A nanobody against a Botrytis AMP-binding enzyme C-terminal domain

The starting design is a 120-residue nanobody (VHH) that sits against a largely helical face of its target, an AMP-binding enzyme C-terminal domain-containing protein from Botrytis. All structures and binding changes described here are computational predictions, not experimental observations.

Target sequence: MERIIAAHPEVAAVLFVGTRRPKGALLVELRNRSEDKDVFLESLWPLVEEENKPVPYIARITRYMILITDEAIPMARSVKGTIERRGTVRLYEQKLDVLSAVHA

Starting nanobody: DVQLVESGGGLVQAGGSLGLSCAASGTFSSINAMGWYRQAPGKQREMVATSTSGGRLLYADSAKGRFTISRDNAKNTVYLQMNSLKPEDTAVYYCNYLQLRYVPLFLEYWGQGTQVTVSS

Backbone model:
Amino acid sequence: MERIIAAHPEVAAVLFVGTRRPKGALLVELRNRSEDKDVFLESLWPLVEEENKPVPYIARITRYMILITDEAIPMARSVKGTIERRGTVRLYEQKLDVLSAVHA
Amino acid sequence: DVQLVESGGGLVQAGGSLGLSCAASGTFSSINAMGWYRQAPGKQREMVATSTSGGRLLYADSAKGRFTISRDNAKNTVYLQMNSLKPEDTAVYYCNYLQLRYVPLFLEYWGQGTQVTVSS
Repeated sequence: MERIIAAHPEVAAVLFVGTRRPKGALLVELRNRSEDKDVFLESLWPLVEEENKPVPYIARITRYMILITDEAIPMARSVKGTIERRGTVRLYEQKLDVLSAVHA
Repeated sequence: DVQLVESGGGLVQAGGSLGLSCAASGTFSSINAMGWYRQAPGKQREMVATSTSGGRLLYADSAKGRFTISRDNAKNTVYLQMNSLKPEDTAVYYCNYLQLRYVPLFLEYWGQGTQVTVSS
């Protein structure tokens, strides 16, 4: 899923978060922070829906579990610039928990 | 859209109690969450407690056992009862309303914040 989503022209980085929650989630960092988020999400959703097809229904990503990162809270990165998955998830853990609870 | 008005902040001695209230007005969705976040100087805003329209409650570890969120759906009001307050609870407390919509997928609204100061 991450490889296909990362190919989207507006995606700078993406993380799939599948632990501790009923449904999977995507954290997405945009290349252009001024991009209209609704337009972006409408363009992204067909890719996510296609990648969901082989995933068991209970683990599929819903529209409500796609979170665009806040520019004030960038994804955690190593000194080489690679995404640090555990650190990034920790930064967004509370928001993901709220979205999961509202959705459920 | 939604407007949020917080009240109940102030100065309290360590070990004391304080109740916060947040009244929401405007256009609401049936699928939503209301809750409290706080931001201490030099720190990021953090969730304290959340109550969903479906009846689920979330508490930060720092709040469990001391704080109680409750909700009056008829008044569209959320409350935070804070007991056993500590100096580290000192922060601006923000009311938050989150609702699910088709486009945008969700909307989030914030109150102006109310200062809570806990003296030792």

Residues are numbered sequentially along each chain, without an antibody numbering scheme, and all mutations are in the binder. Binder CDR2 residues T50, T52, R56 and L58 lie along the target surface formed by V98, A101, V102 and A104, while framework M47 makes a backbone hydrogen bond to target Q94. CDR3 spans target D38, L41, R63, Y64, L67, L99 and V102, and its E108 forms a salt bridge with target K95.

Variant 1. In mutant A33G/L100E/F106Y, predicted binding is preserved. In CDR1, G33 grazes target V102 as the alanine did. In CDR3, E100 trades the leucine's contacts with target Y64 and V102 for H103, Y106 keeps the phenylalanine's packing on target L67 and L99, and P104 gains target L41. The added polarity appears tolerated, and the starting design is retained.

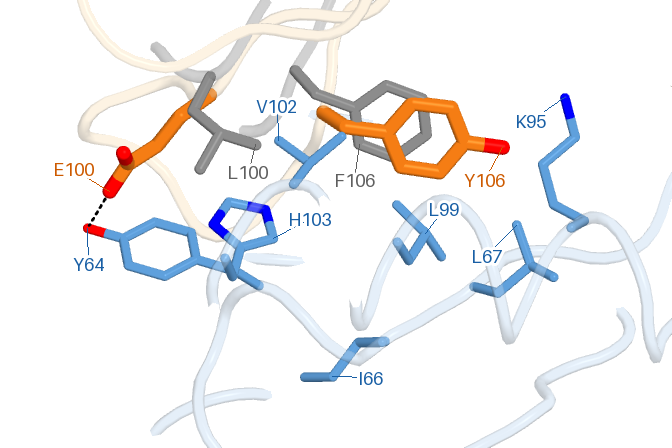
F106Y and L100E near target Y64, L67, L99, V102 and H103, with old side chains in gray, new ones in orange and target residues in blue. Dashes in these pictures mark polar contacts in a single prediction; some don't hold up in repeat predictions, and the text doesn't count them.

Variant 2. In this binder, R56H does not appreciably alter predicted binding. The CDR2 arginine rests on target A101 and A104, and the shorter histidine touches only A104. Neither alanine offers a charged partner, which may be why the arginine is dispensable. The mutation is not kept.

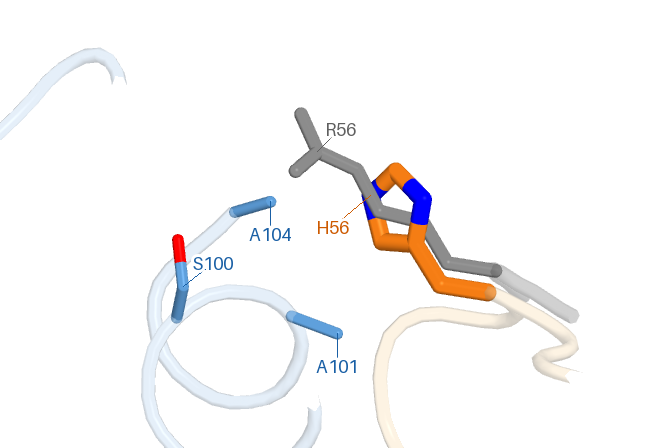
R56H beside target S100, A101 and A104.

Variant 3. For the binder carrying R56V/L105A/F106L, modelled association is on par with the best design so far. V56 retains target A101 but loses A104. In CDR3, A105 leaves target L41 and touches R63 and Y64, while L106 keeps target L99 but loses L67. The contacts do not explain why three smaller side chains cost so little. The starting design stays.

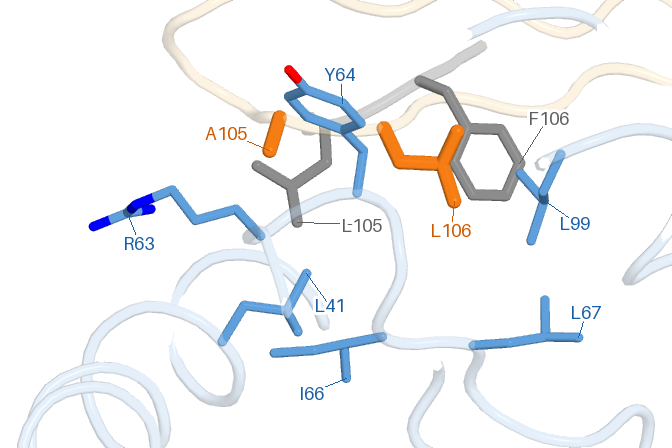
L105A and F106L among target L41, R63, Y64, L67 and L99.

Variant 4. The binder carrying V103I is predicted to match the best design so far. The extra carbon extends this CDR3 residue's contact from target D38 to E42 as well, and binder Y102 gains a hydrogen bond to target R63. Added hydrocarbon probably earns little against acidic side chains, and the mutation is not kept.

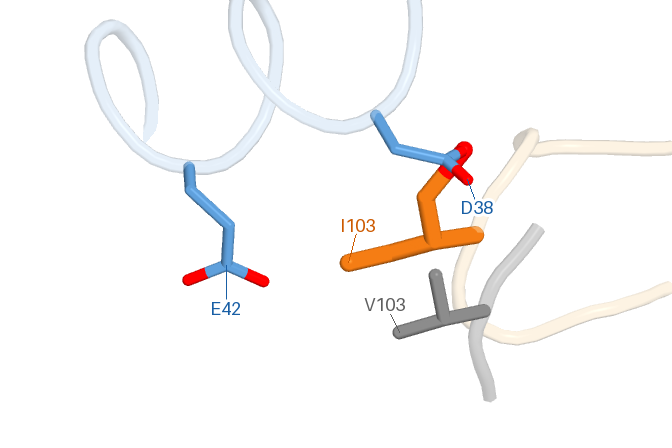
V103I next to target D38 and E42.

Variant 5. With T50S/L98N/F106Y, predicted binding goes down. Beforehand, binder T50 packs against target V98, L98 against L99 and V102, and F106 against L67 and L99. The variant cannot be placed reliably, so its contacts are unknown. Since F106Y was tolerated in variant 1, the loss of nonpolar surface at 50 or 98 is the likelier cause. The set is discarded.

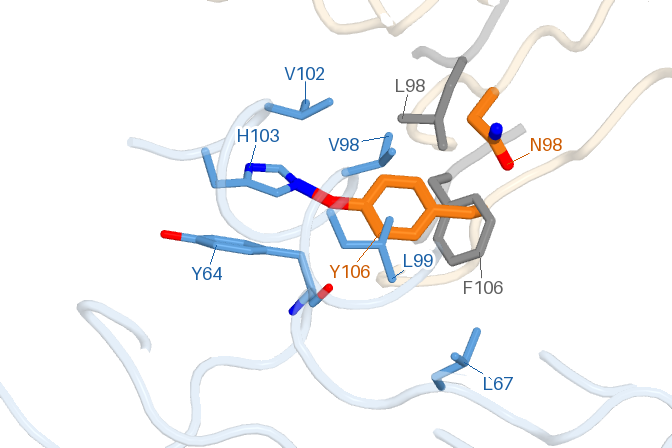
F106Y and L98N near target L67, V98, L99 and V102.

Variant 6. Mutant L98W/L100Q/Y102L has essentially unchanged computed binding. W98 lies against target K95 instead of L99 and V102, plausibly using the lysine's aliphatic stem. Q100 keeps target Y64, loses V102 and hydrogen bonds to H103. L102 drops the tyrosine's marginal contacts with target E42 and R63. These exchanges seem to balance, and the starting design remains the best so far.

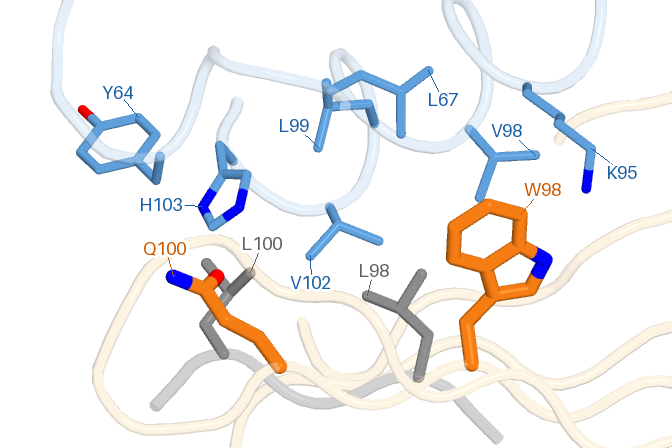
L98W and L100Q near target Y64, K95, L99, V102 and H103.

Variant 7. In this binder, T50M/T52R/L100D reduces predicted binding, and no dependable pose emerges. The two CDR2 threonines had fitted against target V98, A101 and V102, and binder L100 against Y64 and V102. Longer side chains may crowd the helix, and the new charges may suit it poorly, but the effects cannot be separated. None is kept.

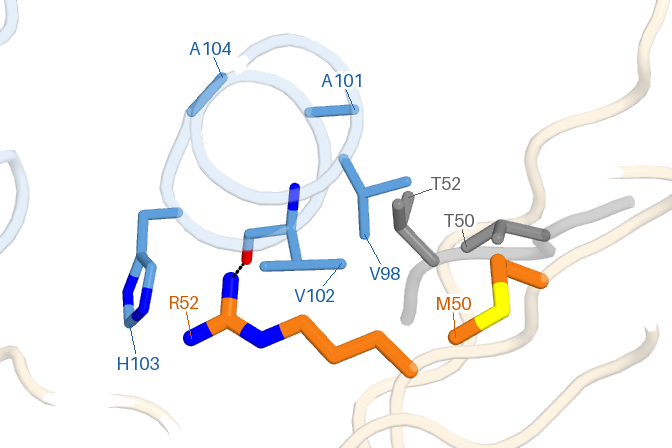
T52R and T50M facing target V98, A101 and V102.

Variant 8. For the binder carrying F28L/N32K/L105F, predicted association is strongly favored over the best design so far. The leucine at 105 touched target L41 and R63; the phenylalanine keeps both and reaches W45 and I66, suggesting that its ring fills a hydrophobic site more completely. In CDR1, K32 packs against target V102, which the asparagine only brushed, and position 28 makes no lasting contact either way. Binder Y37 gains a hydrogen bond to target K95, Q44 meets target L91 and P104 meets target Y64, while L100 loses target V102. L105F offers the clearest rationale, although it is not tested alone. All three mutations are carried forward.

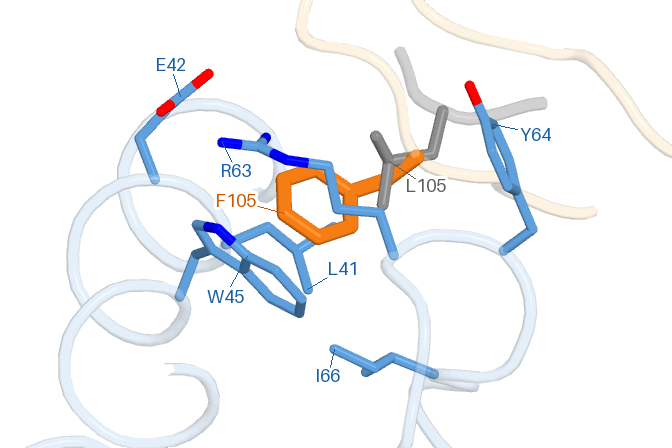
L105F among target L41, W45, R63 and I66.

Variant 9. The binder carrying R56S/V103Y/L107S is predicted to fall far short of the best design so far. In that design, R56 touches target A101, L107 lies on target K37, and V103 sits against target D38 and E42 with a backbone hydrogen bond to R63. The variant has no trustworthy pose. Position 56 accepted other residues earlier, so crowding at 103 or lost packing at 107 seems more likely to be responsible. The set is dropped.

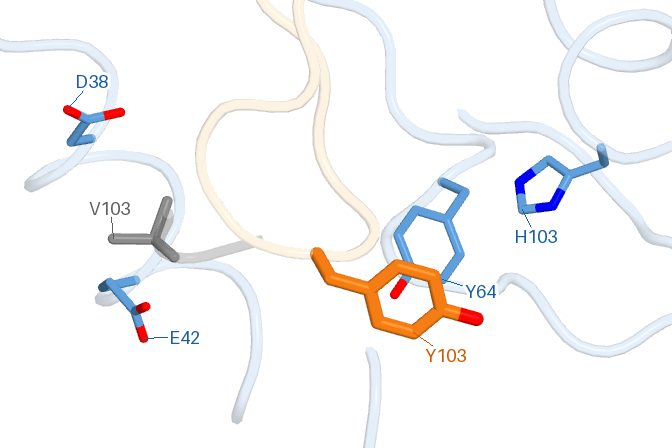
V103Y near target D38 and E42, with the variant laid onto the earlier design's pose.

Variant 10. With N96D/L107Q/E108M, predicted binding drops sharply. Among these CDR3 residues, M108 still lies against target K95 but cannot form the salt bridge. D96 does not take over, losing even the asparagine's slight contact with that lysine. Q107 stays on target K37, while binder K32 loses target V102. The missing charge pair is a plausible cause, and the mutations are not kept.

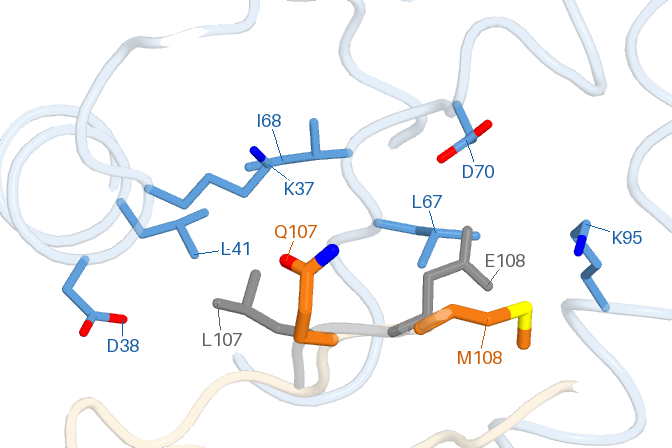
E108M and L107Q near target K37, D70 and K95.

Variant 11. In mutant L98D, predicted binding is greatly diminished, and the binder's placement becomes uncertain. The leucine had packed against target L99, where a carboxylate would probably shed water without finding a partner. Together with the tolerated tryptophan and the unfavorable asparagine-containing variant, this suggests that 98 needs a hydrophobic side chain. Leucine is retained.

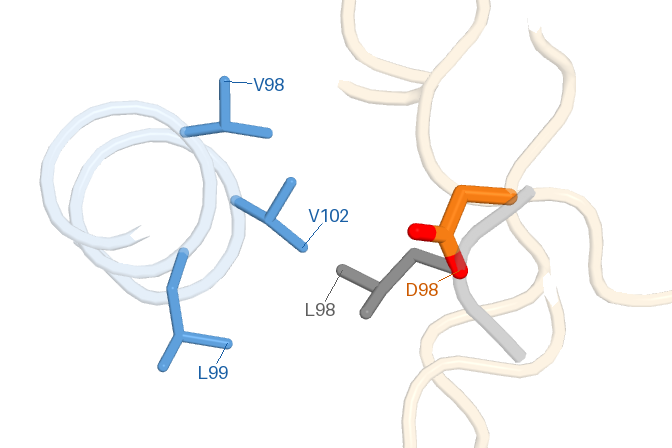
L98D facing target V98, L99 and V102.

Variant 12. In this binder, R101Y/P104Y/L107R greatly reduces modelled binding. Y101 forfeits the arginine's salt bridge with target D38, and R107 leaves target K37, perhaps repelled by its charge. Y104 exchanges the proline's contacts with target R63 and Y64 for L41, E42 and R63, including a hydrogen bond to E42. Binder F105 also loses target I66, V103 loses target E42, and Y37 loses its bond to target K95. The new tyrosine contacts apparently cannot offset this disturbance of CDR3, and the set is discarded.

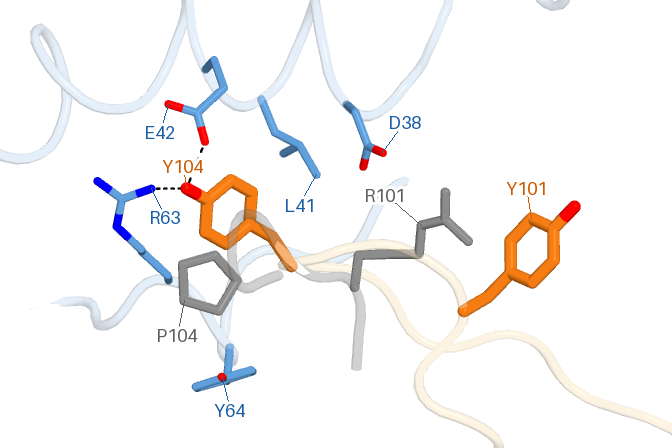
P104Y and R101Y near target D38, L41, E42, R63 and Y64.

Variant 13. For the binder carrying E108L, computed association is strongly disfavored relative to the best design so far. Leucine could mimic the glutamate's packing on target K95 but not its salt bridge, and the complex has no reliable pose. This single mutation supports the inference from variant 10 that the negative charge matters. It is not kept.

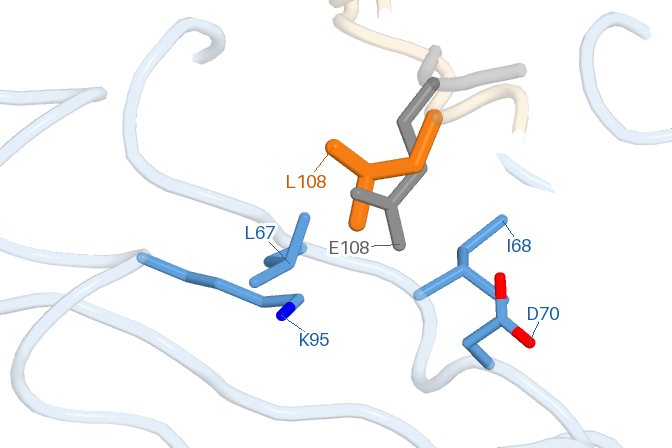
E108L beside target L67, I68, D70 and K95.

Variant 14. The binder carrying K32G/L58S/Y102W is predicted to substantially underperform the best design so far. It removes the lysine that lay on target V102 and the leucine that covered target V98 and A101, and enlarges a residue that only skimmed target D38. Reduced coverage of the helix could explain the result, but the pose is too uncertain to tell. The set is dropped.

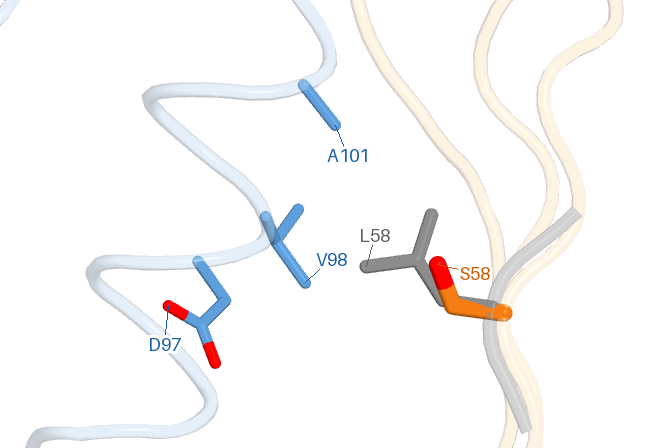
L58S near target D97, V98 and A101, with the variant laid onto the earlier design's pose.

Variant 15. With R56Y/Y102W/L107D, predicted binding falls steeply, again without a credible pose. The replaced residues touched target A101, D38 (faintly) and K37, respectively. Aspartate might complement target K37, but it removes nonpolar packing and lies near target D38. Y102W also occurs in variant 14 and could contribute to both results. None is kept.

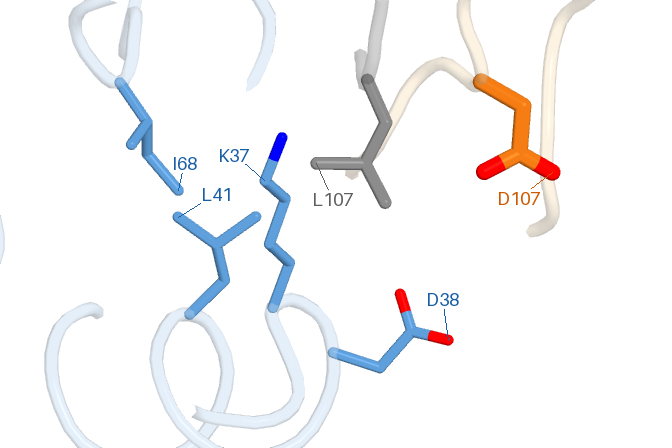
L107D near target K37, D38, L41 and I68.

Variant 16. In mutant E108D, predicted binding is enhanced. Aspartate retains both the packing and the salt bridge with target K95. Binder L98 gains target V102, whereas Y37 loses its hydrogen bond to target K95 and F106 loses target L99. The shorter side chain may position the charge better, although these exchanges do not clearly explain the gain. E108D is carried forward.

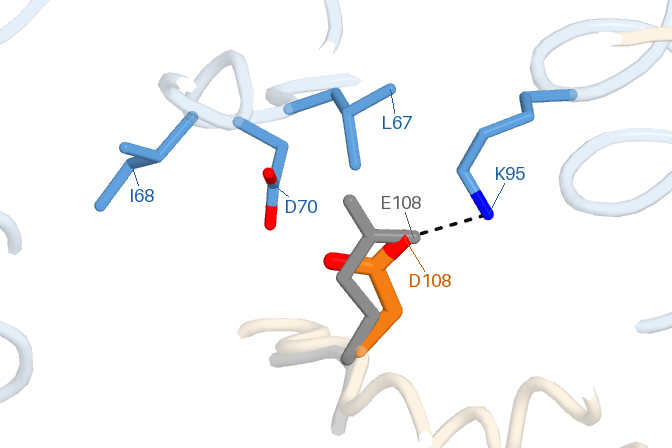
E108D beside target D70 and K95.

Variant 17. In this binder, L57T reduces predicted binding. Neither residue at this CDR2 position makes a persistent target contact, so the interface offers no explanation; an effect on loop shape is possible. Leucine is retained.

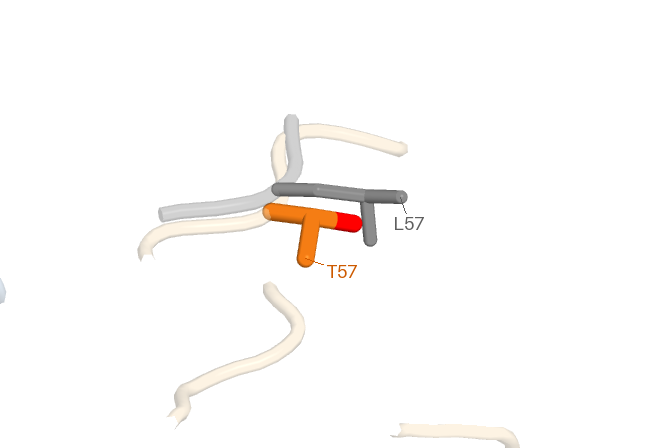
L57T, with no target residue close enough to be drawn.

Variant 18. For the binder carrying I31K/K32N/D108E, predicted association is disfavored relative to the best design so far. K31 grazes target V102 and H103 where isoleucine made no stable contact, and N32 only brushes the V102 that lysine packed against. E108 keeps the target K95 salt bridge but approaches the like charge of target D70. Binder P104 gains a backbone hydrogen bond with target Y64 and F106 regains target L99, but N96 loses its hydrogen bond to target K95, L98 loses target V102 and L100 loses target Y64. The result agrees with variant 16, though CDR1 may contribute. The set is not kept.

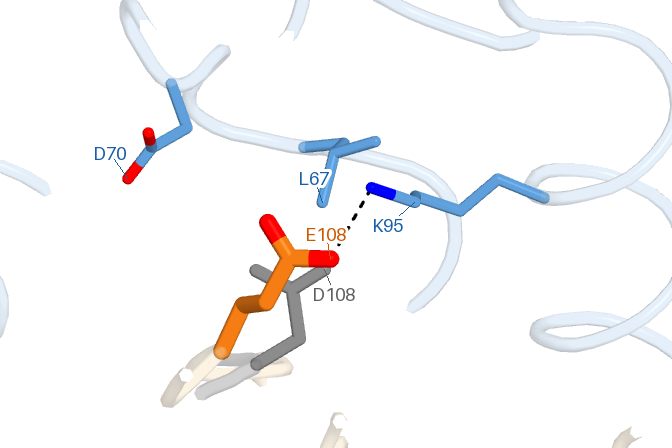
D108E near target L67, D70 and K95.

The best design overall is variant 16, which carries F28L/N32K/L105F/E108D. It is predicted to bind far better than the starting design, with moderate confidence in the modelled interface.

Final nanobody: DVQLVESGGGLVQAGGSLGLSCAASGTLSSIKAMGWYRQAPGKQREMVATSTSGGRLLYADSAKGRFTISRDNAKNTVYLQMNSLKPEDTAVYYCNYLQLRYVPFFLDYWGQGTQVTVSS

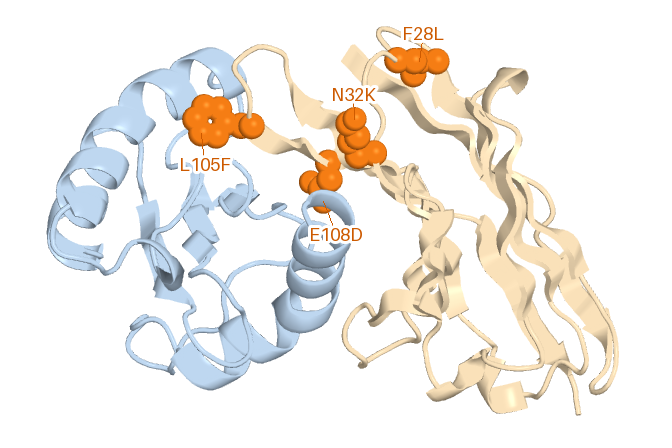
The final complex, with the target in pale blue, the binder in pale orange and the side chains that differ from the start as orange spheres.

For this target, the predictions favor hydrophobic packing flanked by charge pairs. The firmest preferences, supported by single mutations, are an acid at binder 108 for target K95, with aspartate ahead of glutamate, and a hydrophobic residue at 98 over target L99 and V102. Less directly, they favor phenylalanine at 105 against target L41, W45 and I66, arginine at 101 opposite target D38, lysine at 32 on target V102, and leucine at 107 on target K37. Binder T50, T52 and L58 cover target V98 and V102 and are best retained, as is L57 despite its lack of contact. Positions 56, 100, 103 and 106 tolerate some substitutions in the starting design, without predicted gain. The predictions argue most clearly against removing the charge at 108 or introducing an acid at 98 and, more tentatively, against bulkier residues at 102 or tyrosine at 103 and 104.